A helical binder for this site faced a mixed chemical problem. Most of the target surface it had to cover was small and nonpolar, which rewards close packing and exclusion of water, yet polar and charged groups sat among and around those residues and would be costly to bury without a partner. The target was a tetratricopeptide repeat protein from Asanoa ishikariensis, and the sequence used may represent only one of its domains. The structures and binding effects described here were all computed, not measured, and they may be wrong.

Target sequence: MPTSPPTKCALAAILDGLGRDDEAEQLIQEALEVFERIADHHEVAVCLHNLGSIYHRRAEPARAEPLYRRALAIKERALGPDHPELATTLTNLGTLCEQRGRAAEALVFYGRAISVLEGVVEDDHPTLTVCREQQAALSTRE

Starting binder, a minibinder of 84 residues: SDEENLTEEEIEEGLEKAKRYVKDSEEYYEENGEDGDEEEAFWFMIYNIAKFLMRLLKRVEKSPKLKKKIKDFLKELEKIVKSF

Predicted complex (target, then binder):
């Protein structure tokens, strides 16, 4: 069995894709424990994001949201508030907020995701396009 | 939107390119030994491919043929990871 944190993260992603969420969750938690102990803040944020996405798919938003917010806070501290690496976590928080009926907050997250990607990625980049479409659609309903 | 409607052929071509990349990377890793930097790069490559396949599964939810191909690729990746 894989024993290093990077190997556990790779296997967890594979198992998650195969629908084996409880095995993936366990591996991510094991990797997270090590990354926290060695203060590898970037990898902690990656683990938190991935764990949040598992709970998000399980329709457990109360568990997913604090994990995404922790991941975002760590990435912001390490990379700055405008770094493109924030985009995926921002987008997921936007989607989660929208699904929970918190449209204003969702618009803030989508707007931030657009902001960190504009001028850095091509205008037809998939994440940028999705965020713009979601932001526009939500704005016209509110 | 148009970006969510990649053709089946485009998706299959992307999967074949990803499979070739994994195979070439695995052969490089086996031929060039296991030092820490090359090992870590290999695992991050596997991780990134797994994440790509998960995103692709969402895009092809209504295509059983493509879903099976992607899941078979994930199973092959699992086999590779567990062989080490």
């Amino acid at each position: 069995m894989p024993t290093s944190p990077p190997t556990k993260c790779a296997l967890a992603a594979i198992l998650d894709g195969l629908g084996r969420d409880d095995e993936a969750e366990q591996l991510i938690q094991e990797a997270l424990e090590v990354f926290e102990r060695i203060a590898d803040h970037h990898e902690v944020a990656v683990c938190l994001h991935n764990l949040g996405s598992i709970y998000h798919r399980r329709a457990e938003p109360a568990r997913a949201e604090p994990l995404y917010r922790r991941a975002l806070a760590i990435k912001e501290r390490a990379l700055g508030p405008d770094h493109p690496e924030l985009a995926t976590t921002l987008t997921n928080l936007g989607t989660l907020c929208e699904q929970r009926g918190r449209a204003a907050e969702a618009l803030v997250f989508y707007g931030r995701a657009i902001s960190v990607l504009e001028g850095v990625v091509e205008d037809d980049h998939p994440t940028l396009t999705v965020c713009r479409e979601q932001q526009a659609a939500l704005s016209t309903r509110e | 939107s148009d970006e969510e409607n990649l053709t089946e052929e485009e998706i299959e071509e992307g999967l074949e390119k990803a499979k070739r990349y994994v195979k070439d990377s695995e052969e490089y890793y086996e031929e060039n030994g296991e030092d820490g930097d090359e090992e870590e790069a290999f695992w991050f490559m596997i991780y990134n491919i797994a994440k790509f396949l998960m995103r692709l599964l969402k895009r092809v939810e209504k295509s059983p043929k493509l879903k099976k191909k992607i899941k078979d690729f994930l199973k092959e990746l699992e086999k590779i990871v567990k062989s080490f």

In the starting model, two binder helices covered the site. On helix 2, binder W43 packed against target P6 and T7, I46 against A10, and Y47 against C9, A10 and A13 while also hydrogen bonding with target N50. Further along, binder A50 met A13 and I14, K51 hydrogen bonded with N50, and M54 lay against D16 and G17. Helix 3 supplied L74, packed on target I14, G17 and L18, with K75 on L18, L77 on I14, and V81 and K82 on L11. Binder E78 formed a salt bridge with target R20, whereas K82 placed a second positive charge near that arginine. Each round below edited the parent, meaning the best design up to that point.

Round 1 combined L77M, E78Y and K82W, and the variant ranked far lower than the parent in silico. All three positions lie on helix 3, where the original side chains had packed on target I14, paired with R20 and packed on L11, respectively. The variant had no reliable modelled placement, so its new contacts could not be read. Loss of the negative charge opposite R20 may have contributed, but the three edits could not be separated. The parent was kept.

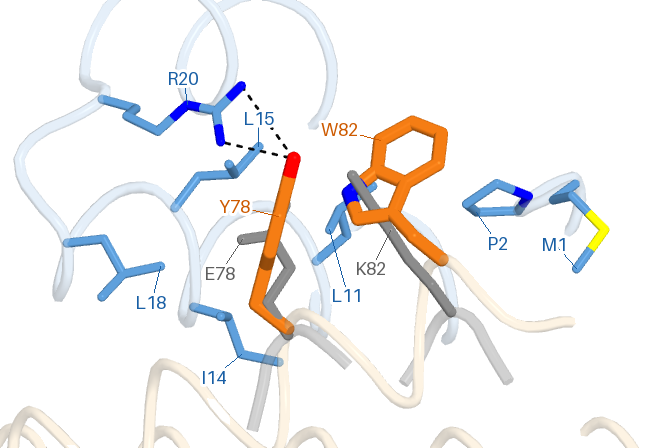
Close-up of E78Y and K82W near target L11, I14, L15 and R20, with the old side chains in gray, the new ones in orange and the target's residues in blue. These views use one predicted model apiece and draw its polar contacts as dashes; the description keeps to bonds found in a majority of the models.

Round 2 made one edit, K71E, and predicted affinity fell. This helix 3 residue only grazed target L18, both as lysine and as glutamate, while binder V81 gained packing on target P2. The contacts therefore did not account for the drop; the reversal of charge was the clearest chemical change. The parent again stood.

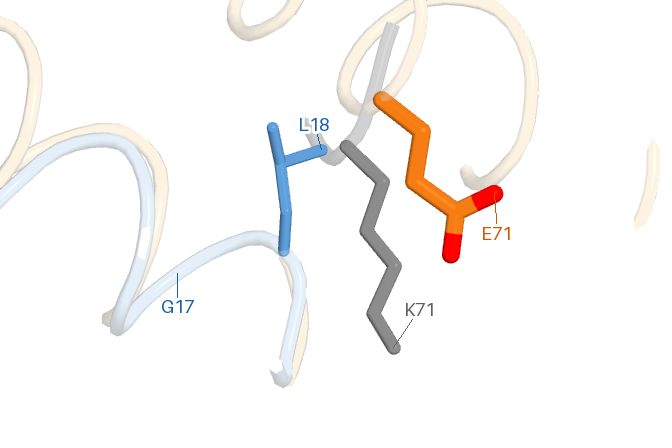
Close-up of K71E beside target G17 and L18.

Round 3 tested E3Y, which left the predicted ranking essentially level with the parent. Position 3 is in the binder's N-terminal loop and had no lasting contact with the target before or after the edit. Exchanging a charged side chain for a large aromatic one there probably mattered little because the target was out of reach. The edit was not carried forward.

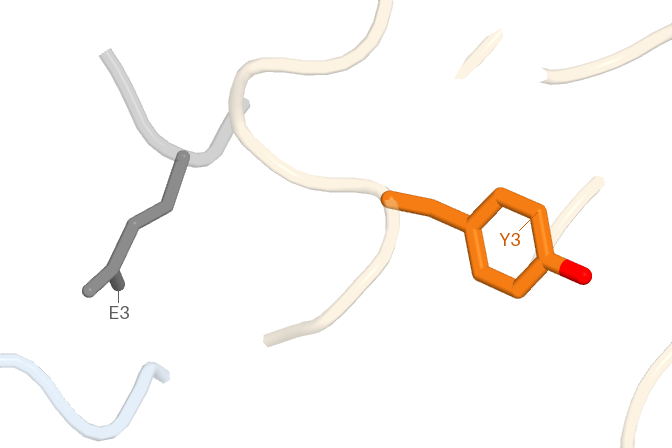
Close-up of E3Y with the old binder laid onto the new pose, where no target residue is close enough to be drawn.

Round 4 brought together Y47F, L74I and E78K, and the result underperformed the parent by a wide margin in silico. In the parent, Y47 packed on target C9, A10 and A13 and hydrogen bonded with N50, L74 covered I14, G17 and L18, and E78 paired with R20. No dependable pose emerged for the variant. Lysine at 78 would set positive charge against positive charge, a plausible penalty, though the other two edits may have shared in it. The parent was unchanged.

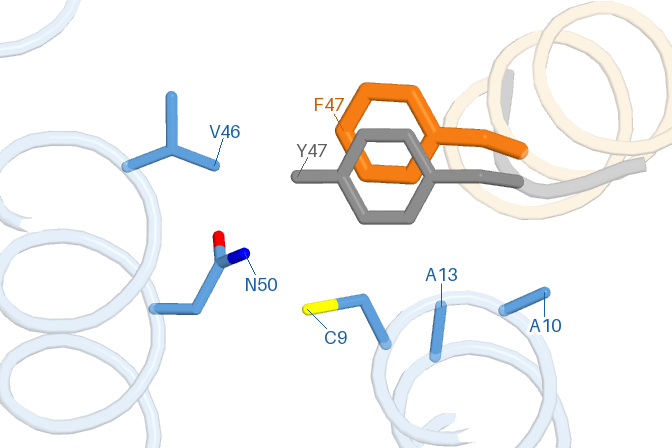
Close-up of Y47F near target C9, A10, A13 and N50, with the variant laid onto the earlier design's pose.

Round 5 joined W43E, I46M and L74F, and the variant ranked lower. Glutamate at 43 still packed on target P6 and hydrogen bonded with T7, but it gave up packing on T7. Methionine at 46 lost the steady contact with A10, while phenylalanine at 74 kept all three of leucine's partners, I14, G17 and L18. The hydrogen bond between binder K51 and target N50 also disappeared. Putting a charge on a largely nonpolar patch was a likely cost, but not an isolated one. The parent remained in place.

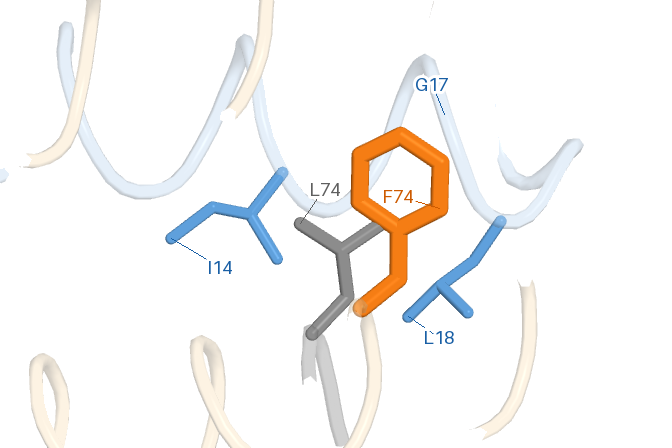
Close-up of L74F against target I14, G17 and L18.

Round 6 applied A50L, V81A and F84R, and predicted affinity fell steeply. Binder A50 had packed on target A13 and I14 and V81 on L11, while F84, at the C-terminal end, had no steady partner. The variant's placement was too uncertain for its contacts to be compared. Leucine is much bulkier than alanine and may have crowded the helix 2 contact, but the simultaneous loss of bulk at 81 prevents a firm assignment. The parent was retained.

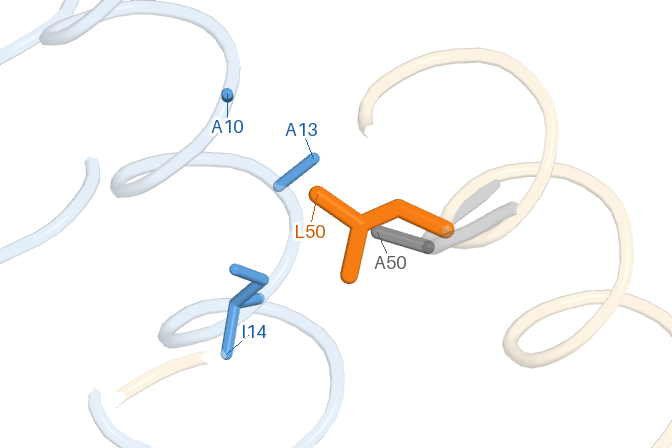
Close-up of A50L near target A10, A13 and I14, with the variant laid onto the earlier design's pose.

Round 7 made the single edit W43M, and the variant outperformed the parent by a wide margin in silico. Methionine kept tryptophan's packing on target P6 and T7, and neighboring binder E40 gained contact with P6. A smaller, more flexible nonpolar side chain may have suited this patch better than the large indole ring. Because nothing else was altered, the predicted gain belongs to this edit. The W43M design became the parent.

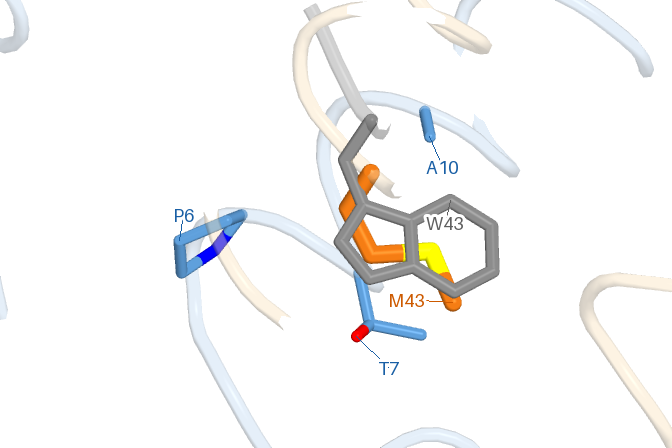
Close-up of W43M near target P6, T7 and A10.

Round 8 paired L74V with E78Q, and the variant ranked far lower. Before the edits, binder L74 packed on target I14, G17 and L18, and E78 held its salt bridge with R20. The pose again could not be trusted. Glutamine is close to glutamate in size but carries no charge, so it could not have preserved the ionic pairing; valine's smaller side chain may also have hurt. The parent, with M43, stayed.

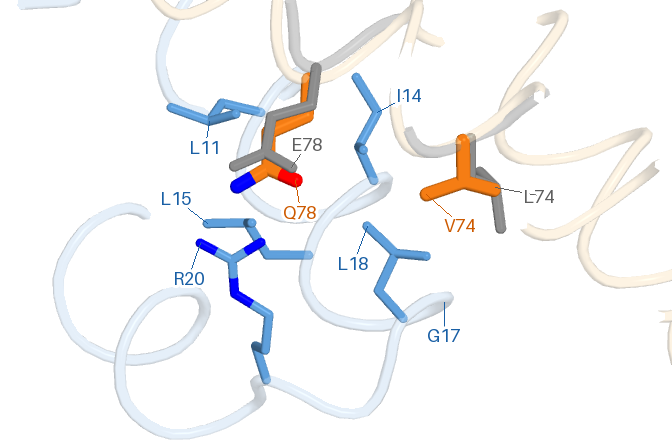
Close-up of L74V and E78Q near target I14, G17, L18 and R20, with the variant laid onto the earlier design's pose.

Round 9 combined M43W, K71Y and F84L, and predicted affinity fell. Tryptophan at 43 returned to the same target residues, P6 and T7. Tyrosine at 71 merely brushed G17 and L18, as lysine had, and position 84 remained without a steady contact. The listed contacts thus showed no clear cause, although the return of the bulky ring at 43 was consistent with the earlier single edit. The parent did not change.

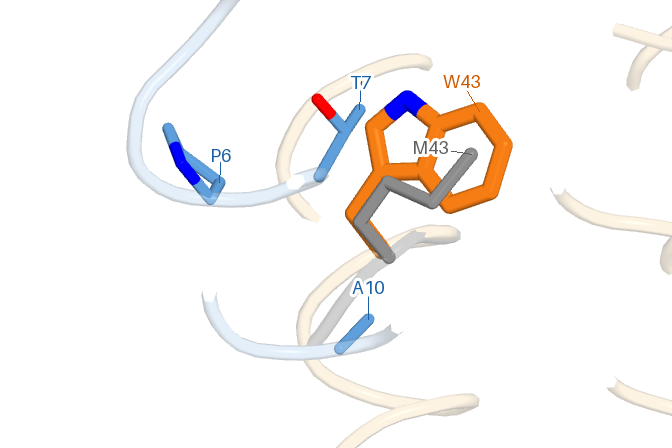
Close-up of M43W near target P6, T7 and A10.

Round 10 introduced S1Y, M43Y and I46T, and the variant underperformed badly in silico. Tyrosine at 43 packed on target T7 and A10 but no longer on P6. Threonine at 46 only skimmed A10, where isoleucine had packed, and binder V81 lost its contact with L11. At position 1, a faint touch on target D124 vanished. Threonine is smaller and more polar than isoleucine, which may explain the weaker packing at 46, but the overall loss belonged to the set. The parent was kept.

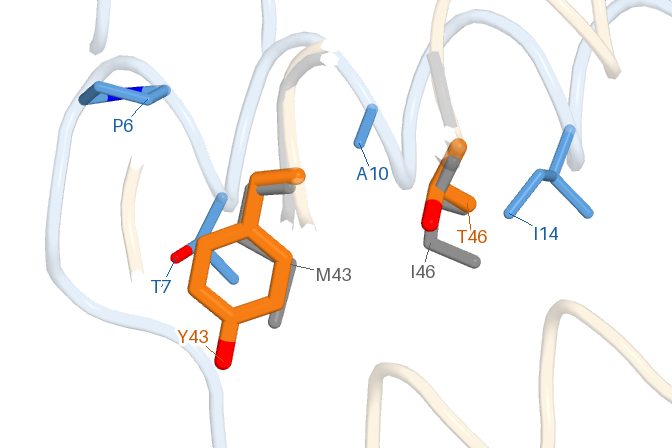
Close-up of M43Y and I46T near target P6, T7 and A10.

Round 11 coupled E4P with E40D, and the pair ranked higher than the parent. In the N-terminal loop, E4 had lightly touched target D124, and proline lost that touch. On helix 2, aspartate at 40 kept both the negative charge and the packing on P6. Removing one acidic side chain from near another may have helped, but the contacts did not show which edit mattered. Both were carried forward.

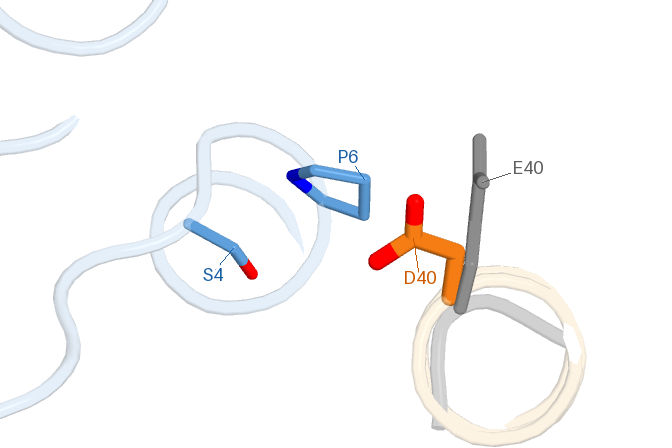
Close-up of E40D near target S4 and P6.

Round 12 placed F44H, R59Q and L74T together, and predicted affinity dropped sharply. Binder F44 had packed on target P6 and E43, R59 had grazed P126, and L74 had covered I14, G17 and L18. No trustworthy arrangement was obtained for the variant. Threonine is shorter and more polar than leucine, a poor exchange on a mostly nonpolar surface, though the other edits could also have contributed. The parent was left as it was.

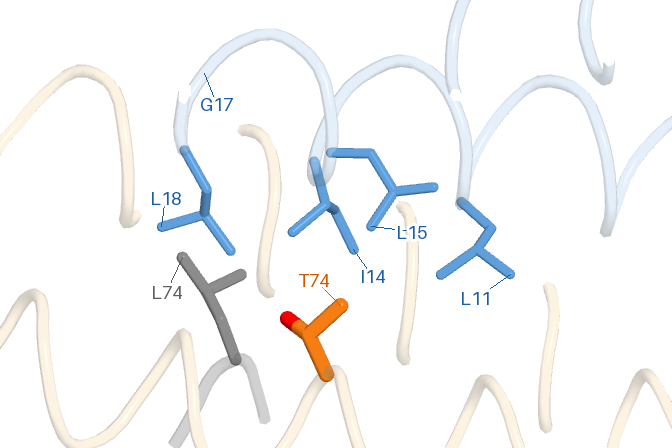
Close-up of L74T near target I14, G17 and L18.

Round 13 united L6M, A18S and F44Y, and the variant outperformed the parent in silico. Positions 6 and 18 made no steady contact with the target in either form. At 44, tyrosine kept phenylalanine's packing on target P6 and E43. Its added hydroxyl may have suited the polar side of that contact, but the unchanged contacts could not establish this or divide the credit. All three edits entered the new parent.

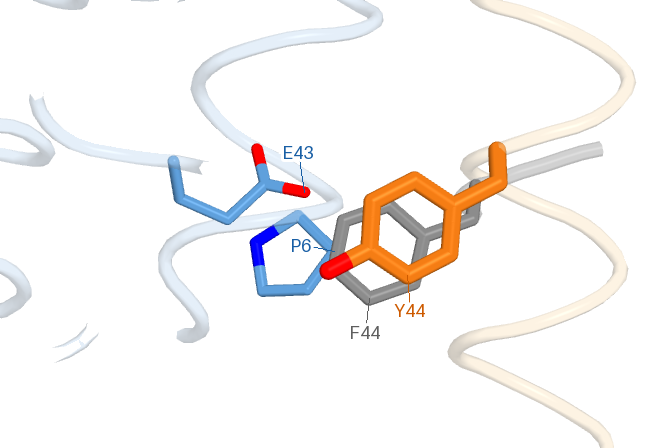
Close-up of F44Y beside target P6 and E43.

Round 14 made D40Y and E78Y together, and the variant ranked far lower. Tyrosine at 40 still packed on target P6, and tyrosine at 78 gained packing on L11, I14 and L15. Binder Y47 also picked up V46. Against these additions, the salt bridge with R20 was lost, and K82 no longer sat near that arginine. The extra nonpolar contact apparently did not make up for the missing negative charge, although D40Y may have added to the loss. The parent stood.

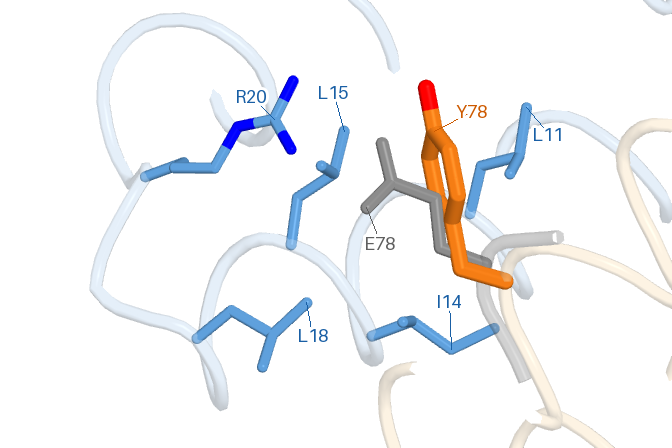
Close-up of E78Y near target L11, I14, L15 and R20.

Round 15 joined Y47G, S63N and K71E, and predicted affinity fell. Glycine at 47 kept only a slight touch on target A10 and A13, losing C9 and the hydrogen bond with N50. Binder K51 lost its own hydrogen bond with N50 as well. Position 63 stayed free of steady contact, and glutamate at 71 still only grazed L18. With no side chain, glycine could not replace tyrosine's packing, a probable part of the decline. The parent was not replaced.

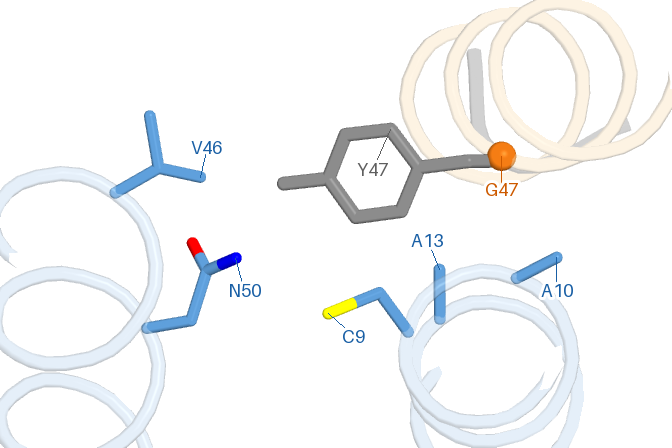
Close-up of Y47G near target C9, A10, A13 and N50.

Round 16 tested K51L alone, and the variant underperformed the parent in silico. Lysine had packed on target A13 and hydrogen bonded with N50; leucine barely reached A13 and could not form the hydrogen bond. Loss of that polar partner was the likeliest reason for the decline. The parent kept K51.

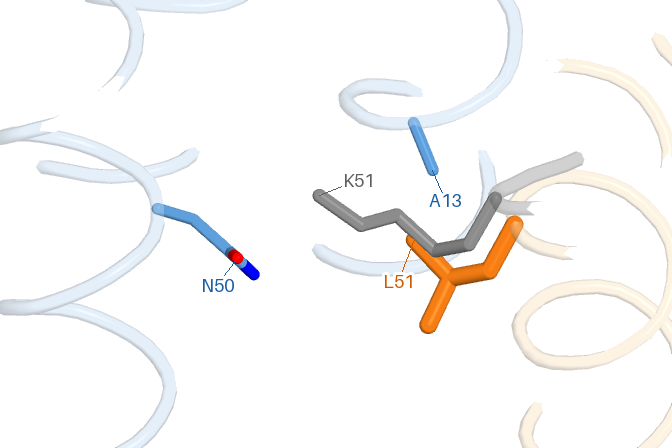
Close-up of K51L near target A13 and N50.

Round 17 combined Y44H with K82R, and predicted affinity was practically unchanged. Histidine still packed on target P6 but lost E43. Arginine at 82 kept its packing on L11 and its uneasy proximity to R20, while gaining a salt bridge with target E23. The loss at one position may have offset the gain at the other, but the paired test could not prove it. Neither edit was adopted.

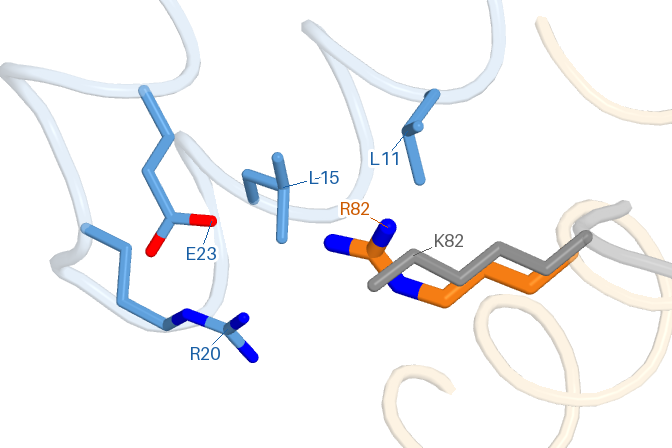
Close-up of K82R near target L11, R20 and E23.

Round 18 assembled Y44F, L74S and K75A, and the variant ranked far lower. Phenylalanine at 44 kept target P6 but lost E43, serine at 74 retained only L18, and alanine at 75 scarcely touched L18. Binder M43 lost A10, and K51 lost its hydrogen bond with N50. New packing by M54 on A13, L57 on G17 and K71 on L18 did not compensate. Serine's small, polar side chain probably weakened the nonpolar contact, though the three edits were not separated. The parent remained.

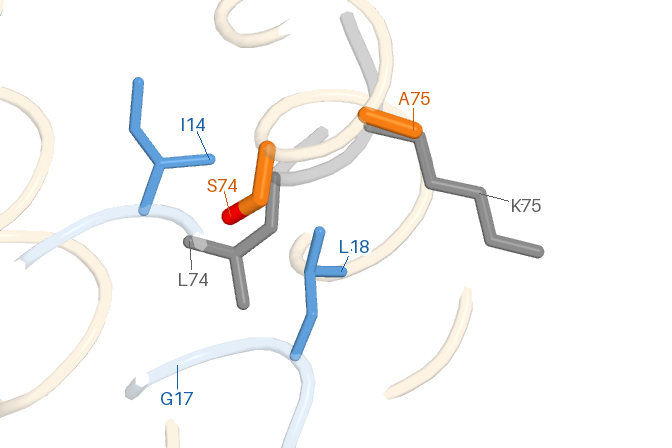
Close-up of L74S and K75A near target I14, G17 and L18.

The best design was therefore the parent established in round 13, carrying E4P, L6M, A18S, E40D, W43M and F44Y. It ranked far higher than the starting binder in silico, and its modelled interface was confident.

Final binder sequence: SDEPNMTEEEIEEGLEKSKRYVKDSEEYYEENGEDGDEEDAFMYMIYNIAKFLMRLLKRVEKSPKLKKKIKDFLKELEKIVKSF

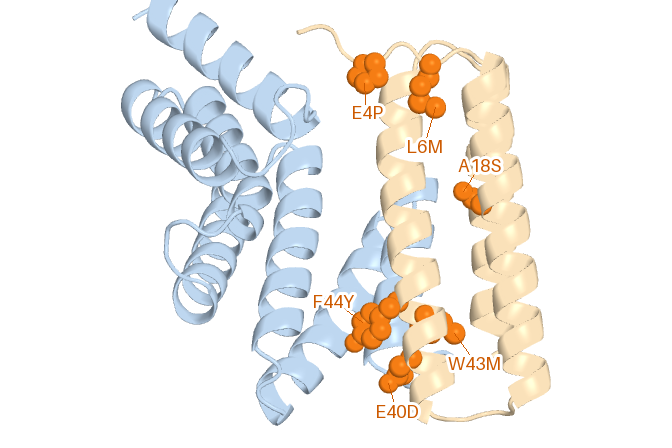
The whole final complex, with the target in pale blue, the binder in pale orange and the side chains that differ from the start shown as orange spheres.

Taken together, the predictions favor a binder that places a nonpolar helix 2 face over target P6, T7, A10 and A13. At binder position 43, methionine is the best-supported choice: it won as a single edit, while variants with tryptophan, tyrosine or glutamate there ranked lower in company with other edits. Position 44 favors an aromatic side chain beside P6 and target E43, with tyrosine present in the best design but not proven superior on its own. Isoleucine at 46 and tyrosine at 47 are worth keeping for their packing, and Y47 also engages N50. K51 has firmer support, because replacing it with leucine alone lowered the predicted ranking.

On helix 3, the predictions favor leucine at 74 against target I14, G17 and L18; isoleucine, valine, phenylalanine, threonine and serine all appeared in losing combinations. They also favor glutamate at 78 opposite R20, since every variant with tyrosine, lysine or glutamine there fell far behind, though never as a single edit. A positive residue at 82 is tolerated, and arginine may reach E23. Lysine at 71 is preferable to glutamate, even though its contacts do not say why. The main things to avoid are a lost negative charge facing R20, a lost polar partner for N50, and small or polar replacements where nonpolar side chains cover the site.